# Varying a minibinder against a DUF1330 protein

The target was a DUF1330 domain-containing protein from Alphaproteobacteria.

Target sequence: MPKGYVIAHATVTDPEKWAAYVAKSKIALDKYEGKPIVRGGRHEIVEGNGTARNVVLEFPSYEHAHGYATSPEYAEAKALRQGAGTLDITVVEGV

Starting binder sequence: SKEFERTVLENLAAVLEILEEPEGKHEDKLEELKKRNPEDADQYEADYEMLKEFSKEKRRKTLESVRRRLAAL

In silico complex, binder last:
């Protein structure tokens, strides 16, 4: 069965407020059985426009990843990061 | 939870304090931090990666903000 993924690129401008988002988002992550396999590790922008913080969350299926990203629990967390940075999220099925 | 938020903020503060040191000391200081709290090792690395891109002044203001929030929890 193919895994599901959340691929995210972030720019964090207010880490103190972003901490609240991180703490709250764990509720959704745990509910949907997600685990970070890339989370802000060492990076280099080799080509094109990138961000300083890169995240890949792995889920048991595409439906789990999509459920996480569209859940009420995640929406509550998302509200806490308003004004503290930017985050681009793509949900994608693995091979 | 407030307990997990406190952990996130404490990790930020610890890494910001390392970043006040000369760059040549950062690797050793980070390894010391990871040995003390191995369950947070990935978080220390992620915080370092993000915060090293901040200016010195922005890091100072961020540390003040984090300490203020920690005192309020």
């Amino acid at each position: 069965m193919p895994k599901g993924y959340v691929i995210a690129h972030a720019t964090v401008t207010d880490p103190e407020k972003w901490a609240a988002y991180v703490a709250k988002s764990k509720i959704a992550l745990d509910k949907y059985e997600g685990k970070p396999i890339v989370r802000g590790g060492r990076h280099e922008i080799v080509e094109g426009n990138g961000t300083a913080r890169n995240v890949v969350l792995e889920f048991p299926s595409y439906e789990h990843a999509h459920g996480y990203a569209t859940s009420p629990e995640y929406a509550e967390a998302k509200a806490l990061r308003q004004g503290a940075g930017t985050l681009d999220i793509t949900v994608v099925e693995g091979v | 939870s407030k307990e997990f938020e406190r952990t996130v903020l404490e990790n930020l503060a610890a890494v910001l304090e390392i970043l006040e040191e000369p760059e040549g000391k950062h690797e050793d200081k980070l390894e010391e931090l990871k040995k003390r709290n191995p369950e947070d090792a990935d978080q220390y690395e992620a915080d370092y990666e993000m915060l090293k891109e901040f200016s010195k002044e922005k890091r100072r203001k961020t540390l003040e903000s984090v300490r203020r929030r920690l005192a309020a929890l």

All structures and binding effects here were model predictions, so experiments might show something different.

## Round 1: M to V at position 50

With M to V at position 50, the binder was predicted to fall far below its parent, the starting design. From the binder's third helix, M50 had rested against target V12 and P15, whereas valine only grazed V12. Binder L51 picked up target P15, but apparently could not make up for the shorter side chain.

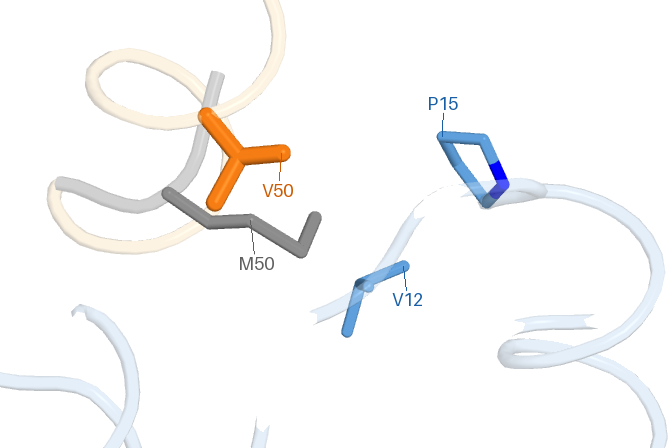
M to V at position 50, with the old side chain in gray, the new in orange, and target V12 and P15 in blue. The close-ups each come from a single predicted structure, whose polar contacts are dashed; the text follows the consensus of the predictions, so the two can differ.

## Round 2: E to L at position 45, M to R at position 50

For predicted binding, E to L at position 45 with M to R at position 50 was very harmful. Binder E45 had made no stable contact, while M50 had covered target V12 and P15. The variant could not be placed reliably. Charge on that nonpolar patch was a plausible cause, though neither mutation was isolated.

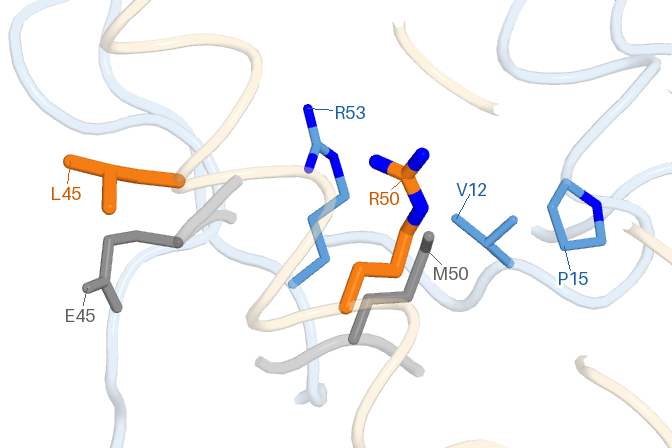
M to R at position 50 and E to L at position 45, with target V12, P15 and R53.

## Round 3: L to F at position 12

The form with L to F at position 12 was expected to grip about as tightly as the parent, which was retained. This first-helix side chain switched from target A19 to P15. Binder F4, E5 and F54 gained contacts, but M50 lost target P15 and binder S65 lost its hydrogen bond to target E16, so the changes may have cancelled.

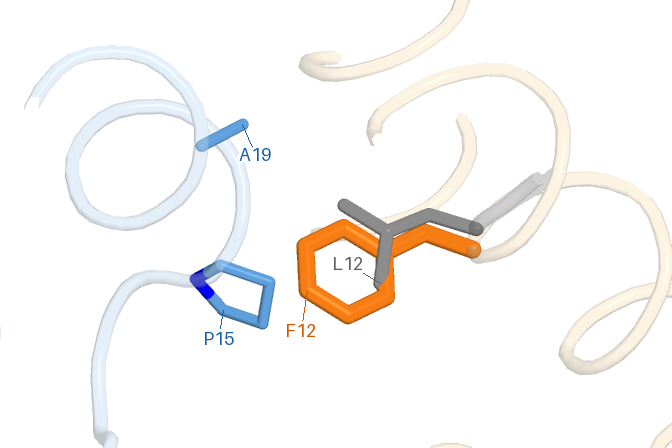
L to F at position 12, with target P15 and A19.

## Round 4: F to N at position 4

With F to N at position 4, the binder greatly underperformed the parent in the predictions. The ring, on the first helix, had lain against target A23, which the small polar amide scarcely reached. Binder V66 also lost contact with target E16.

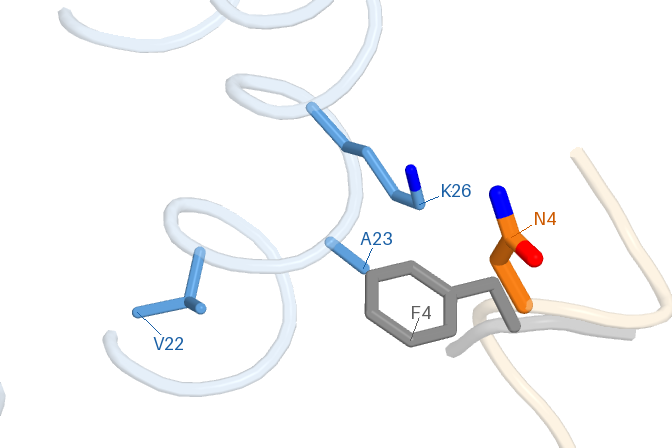
F to N at position 4, with target V22, A23 and K26.

## Round 5: F to Q at position 4

F to Q at position 4 was highly detrimental to computed binding. Although longer than asparagine, glutamine only brushed target A23 and K26. Together, the two amides suggested that this site needed nonpolar bulk.

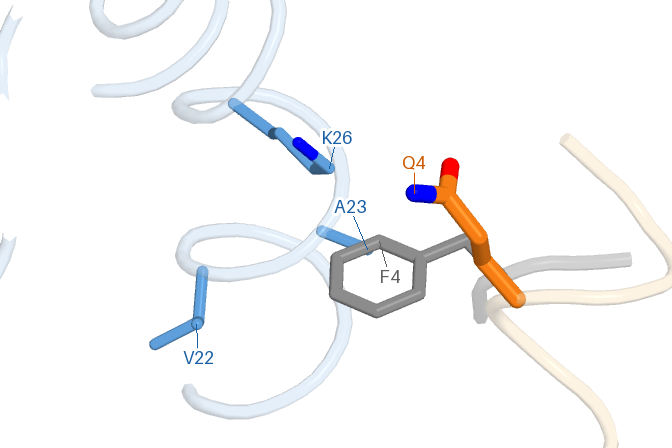
F to Q at position 4, with target V22, A23 and K26.

## Round 6: L to F at position 12, R to K at position 69

Combining L to F at position 12 with R to K at position 69 gave a much weaker predicted grip. Binder F12 again took target P15 from binder M50. On the fourth helix, K69 skimmed target E16 as arginine had, but binder V66 lost that residue. Since F12 alone had been tolerated, the lysine or the pairing was probably responsible.

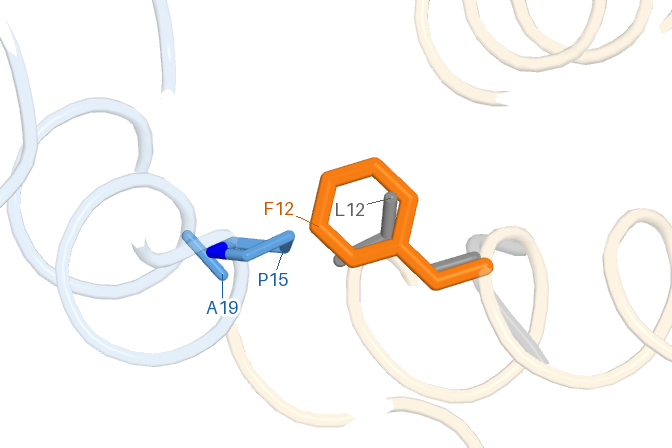
L to F at position 12, with target P15 and A19.

## Round 7: V to K at position 8

With V to K at position 8, the binder was predicted to trail the parent by a wide margin. Valine, on the first helix, had sat against target A19, whereas lysine lay against A20. These alanines offered no partner for a charge, which may explain the loss.

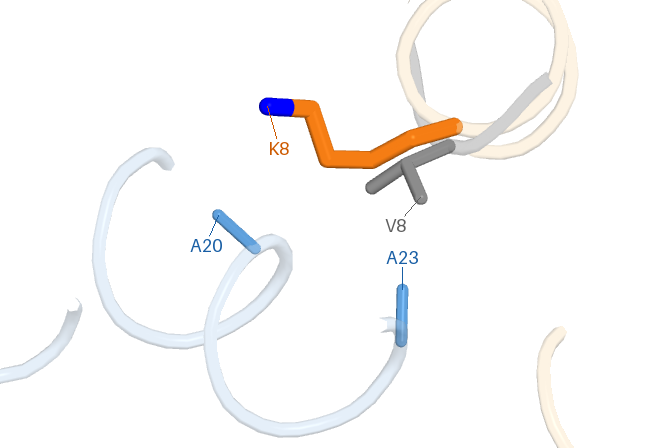
V to K at position 8, with target A20 and A23 and the parent overlaid on the new pose.

## Round 8: E to G at position 53

For modelled binding, E to G at position 53 was beneficial, and this variant became the parent. Neither residue, at the end of the third helix, made a lasting target contact, so the effect was presumably indirect. Binder E5 gained target A23, and binder S65 traded its hydrogen bond with target E16 for packing.

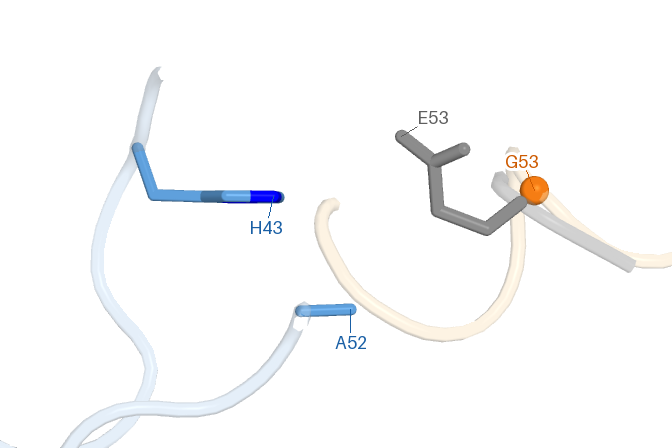
E to G at position 53, with target H43 and A52.

## Round 9: R to N at position 69

The form with R to N at position 69 was predicted to hold the target far less tightly. Arginine had leaned on target E16, and asparagine hydrogen-bonded to it instead, while binder E5 and L9 lost contacts. A long, positive side chain seemed to suit this acidic neighbor better than a short, neutral one.

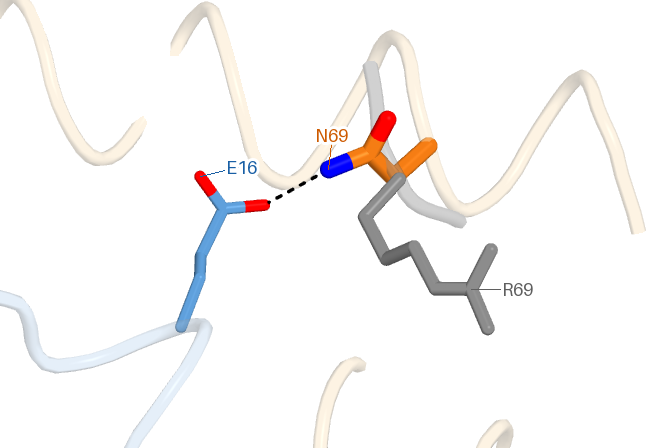
R to N at position 69, with target E16.

## Round 10: K to Y at position 58, R to A at position 69

With K to Y at position 58 and R to A at position 69, computed performance dropped far below the parent's. Tyrosine, on the fourth helix, kept lysine's hydrogen bond to the target T13 backbone but moved its packing from T13 to P15. Alanine lost target E16, and the binder shifted. Removing arginine may again have mattered, but the two effects could not be separated.

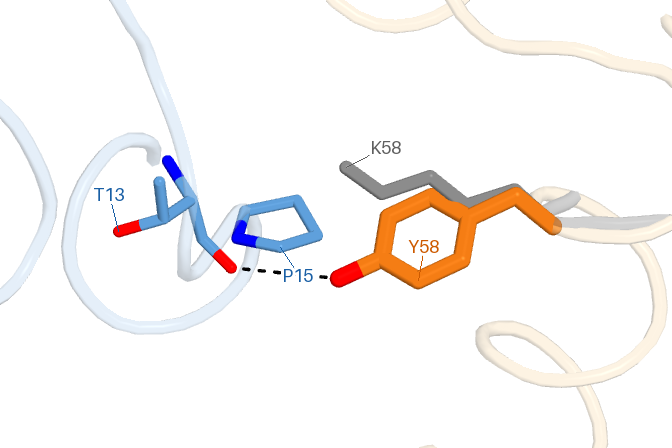
K to Y at position 58, with target T13 and P15 and the parent overlaid on the new pose.

## Round 11: A to S at position 46, K to E at position 56

A to S at position 46 with K to E at position 56 improved predicted binding, and both were carried forward. On the third helix, alanine had touched target G40, whereas serine hydrogen-bonded to target R53. Binder position 56 had no persistent contact before or after.

The binder also shifted: its F4 left target K26 for A20 and K24, its V8 gained target A20, and its E5 lost target A20 and A23. The new hydrogen bond was an appealing explanation, but neither mutation was tested alone.

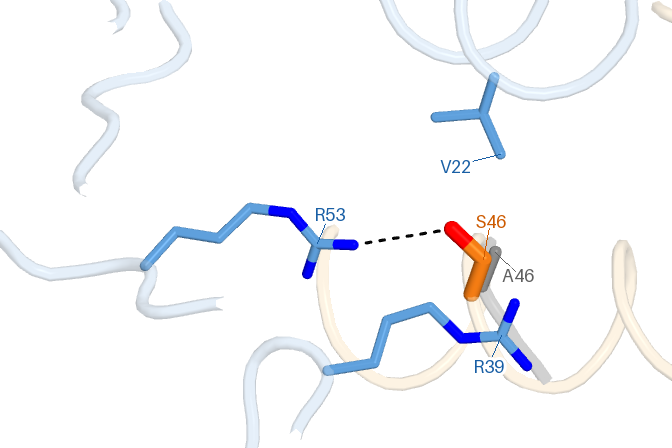
A to S at position 46, with target V22, R39 and R53 and the parent overlaid on the new pose.

## Round 12: M to I at position 50

The form with M to I at position 50 had a much looser modelled grip. In the new parent, methionine spanned target V12, P15 and W18. Isoleucine met V12 and R53, and the binder moved, giving up its recent contacts with target A20 and K24. Hydrophobicity without the matching shape appeared insufficient.

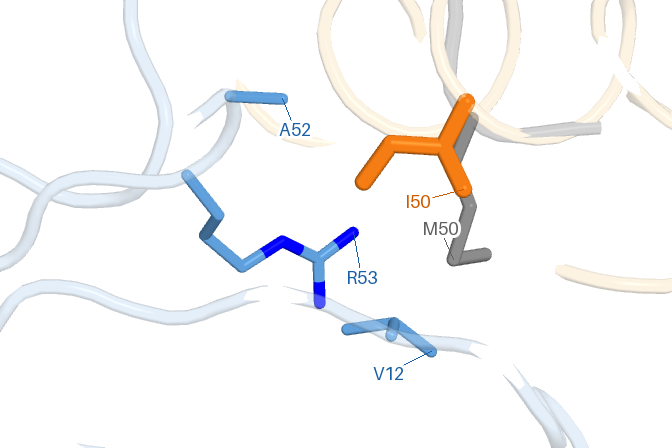
M to I at position 50, with target V12, A52 and R53 and the parent overlaid on the new pose.

## Round 13: M to K at position 50

With M to K at position 50, the binder was predicted to fare far worse than the parent, and no dependable binding arrangement emerged. Lysine is long and flexible like methionine, so the likely problem was burying its charge against target V12, P15 and W18.

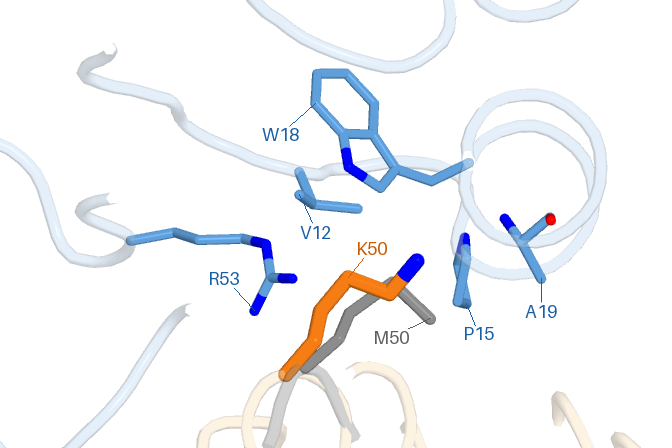
M to K at position 50, overlaid on the parent's pose, with target V12, P15, W18, A19 and R53.

## Round 14: Q to V at position 43, K to M at position 58

For predicted binding, Q to V at position 43 with K to M at position 58 was largely inconsequential, and the parent was kept. Binder Q43, on the third helix, had hydrogen-bonded to the target backbone at A19 and A23, and binder K58 to that of T13. Both replacements made only glancing contacts, while binder E49 gained target G41. Those bonds perhaps offered little advantage over bonds to water.

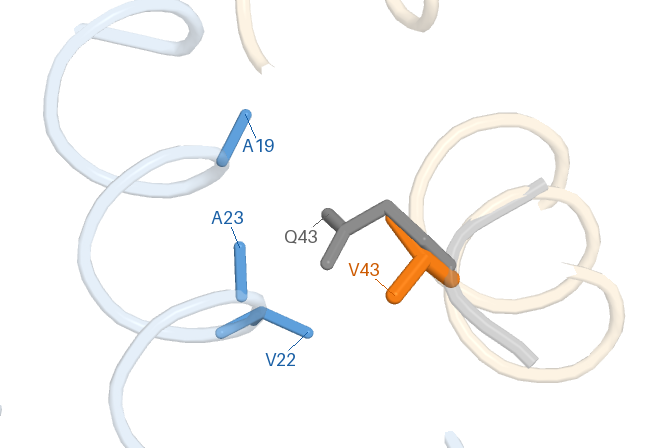
Q to V at position 43, with target A19, V22 and A23.

## Round 15: L to R at position 12, S to A at position 46

The form with L to R at position 12 and S to A at position 46 was expected to grip far less tightly, and its placement was uncertain. It put a charge where leucine had met target E16 and A19, and removed the hydroxyl that had bonded to target R53. Either mutation could have contributed.

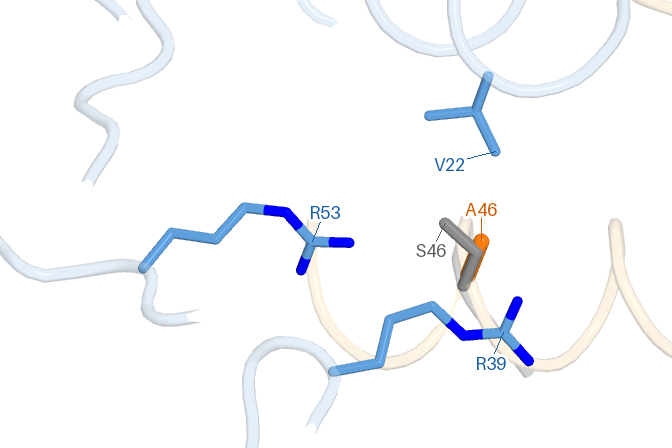
S to A at position 46, overlaid on the parent's pose, with target V22, R39 and R53.

## Round 16: M to W at position 50

With M to W at position 50, the binder lagged far behind the parent in the predictions. Tryptophan kept target V12 and P15 but exchanged W18 for R53, and binder F4 and V8 slipped off target A20 as the pose changed. The rigid ring was probably too bulky for methionine's place.

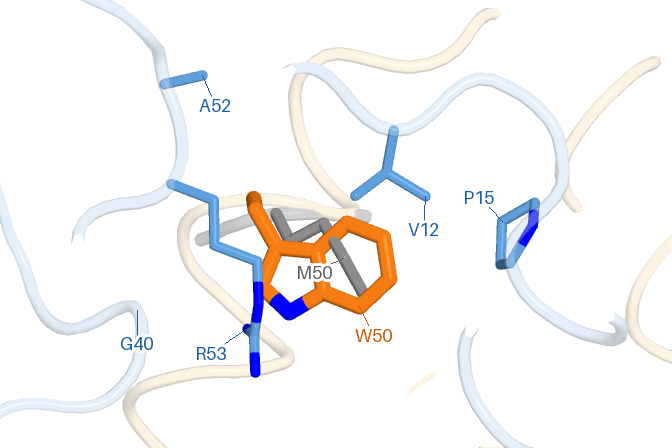
M to W at position 50, with target V12, P15, G40, A52 and R53 and the parent overlaid on the new pose.

## Round 17: G to E at position 53

G to E at position 53 benefited computed binding and was kept, reversing round 8. Unlike glycine, glutamate lightly touched target H43 and A52. Binder T62 gained target E16, while binder K58 lost its hydrogen bond to target T13. These contacts did not clearly explain the gain, but the reversal suggested that the preference here depended on the intervening mutations at positions 46 and 56.

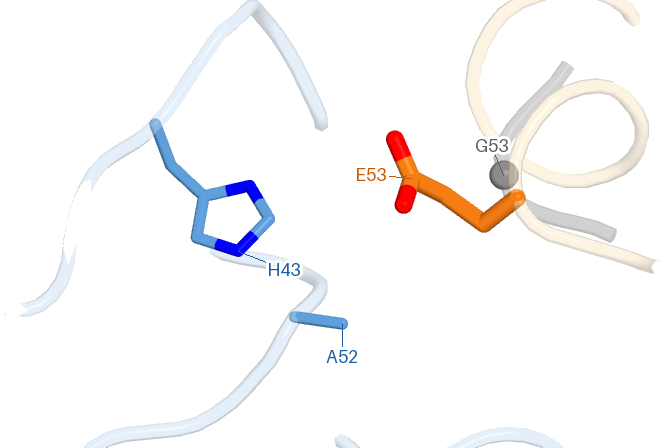
G to E at position 53, with target H43 and A52.

## What the target wants from a binder

The best design came from round 17 and was predicted to bind far better than the start. Its only net mutations were A to S at position 46 and K to E at position 56.

Final binder sequence: SKEFERTVLENLAAVLEILEEPEGKHEDKLEELKKRNPEDADQYESDYEMLKEFSEEKRRKTLESVRRRLAAL

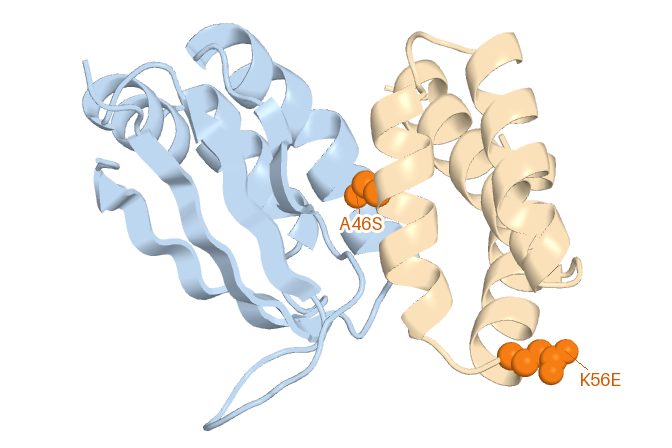
The final complex, with the target in pale blue, the binder in pale orange, and side chains that differ from the start as orange spheres.

The predictions favored a nonpolar core, with flexible, unbranched binder M50 against target V12, P15 and W18, flanked by binder L51 and F54. Along the target helix bearing A19, A20 and A23, they favored an aromatic ring at binder position 4, a small hydrophobe at 8, and leucine at 12, where phenylalanine alone was also tolerated.

Around this core, they favored binder R69, which formed a salt bridge with target E16, and binder S46, which hydrogen-bonded to target R53 and arrived together with binder E56. The bonds from binder positions 43 and 58 to the target backbone appeared dispensable, and the choice at position 53 depended on context. The changes to avoid, by these predictions, were branched, bulky or charged residues at binder position 50, polar amides at 4, lysine at 8 and loss of arginine at 69.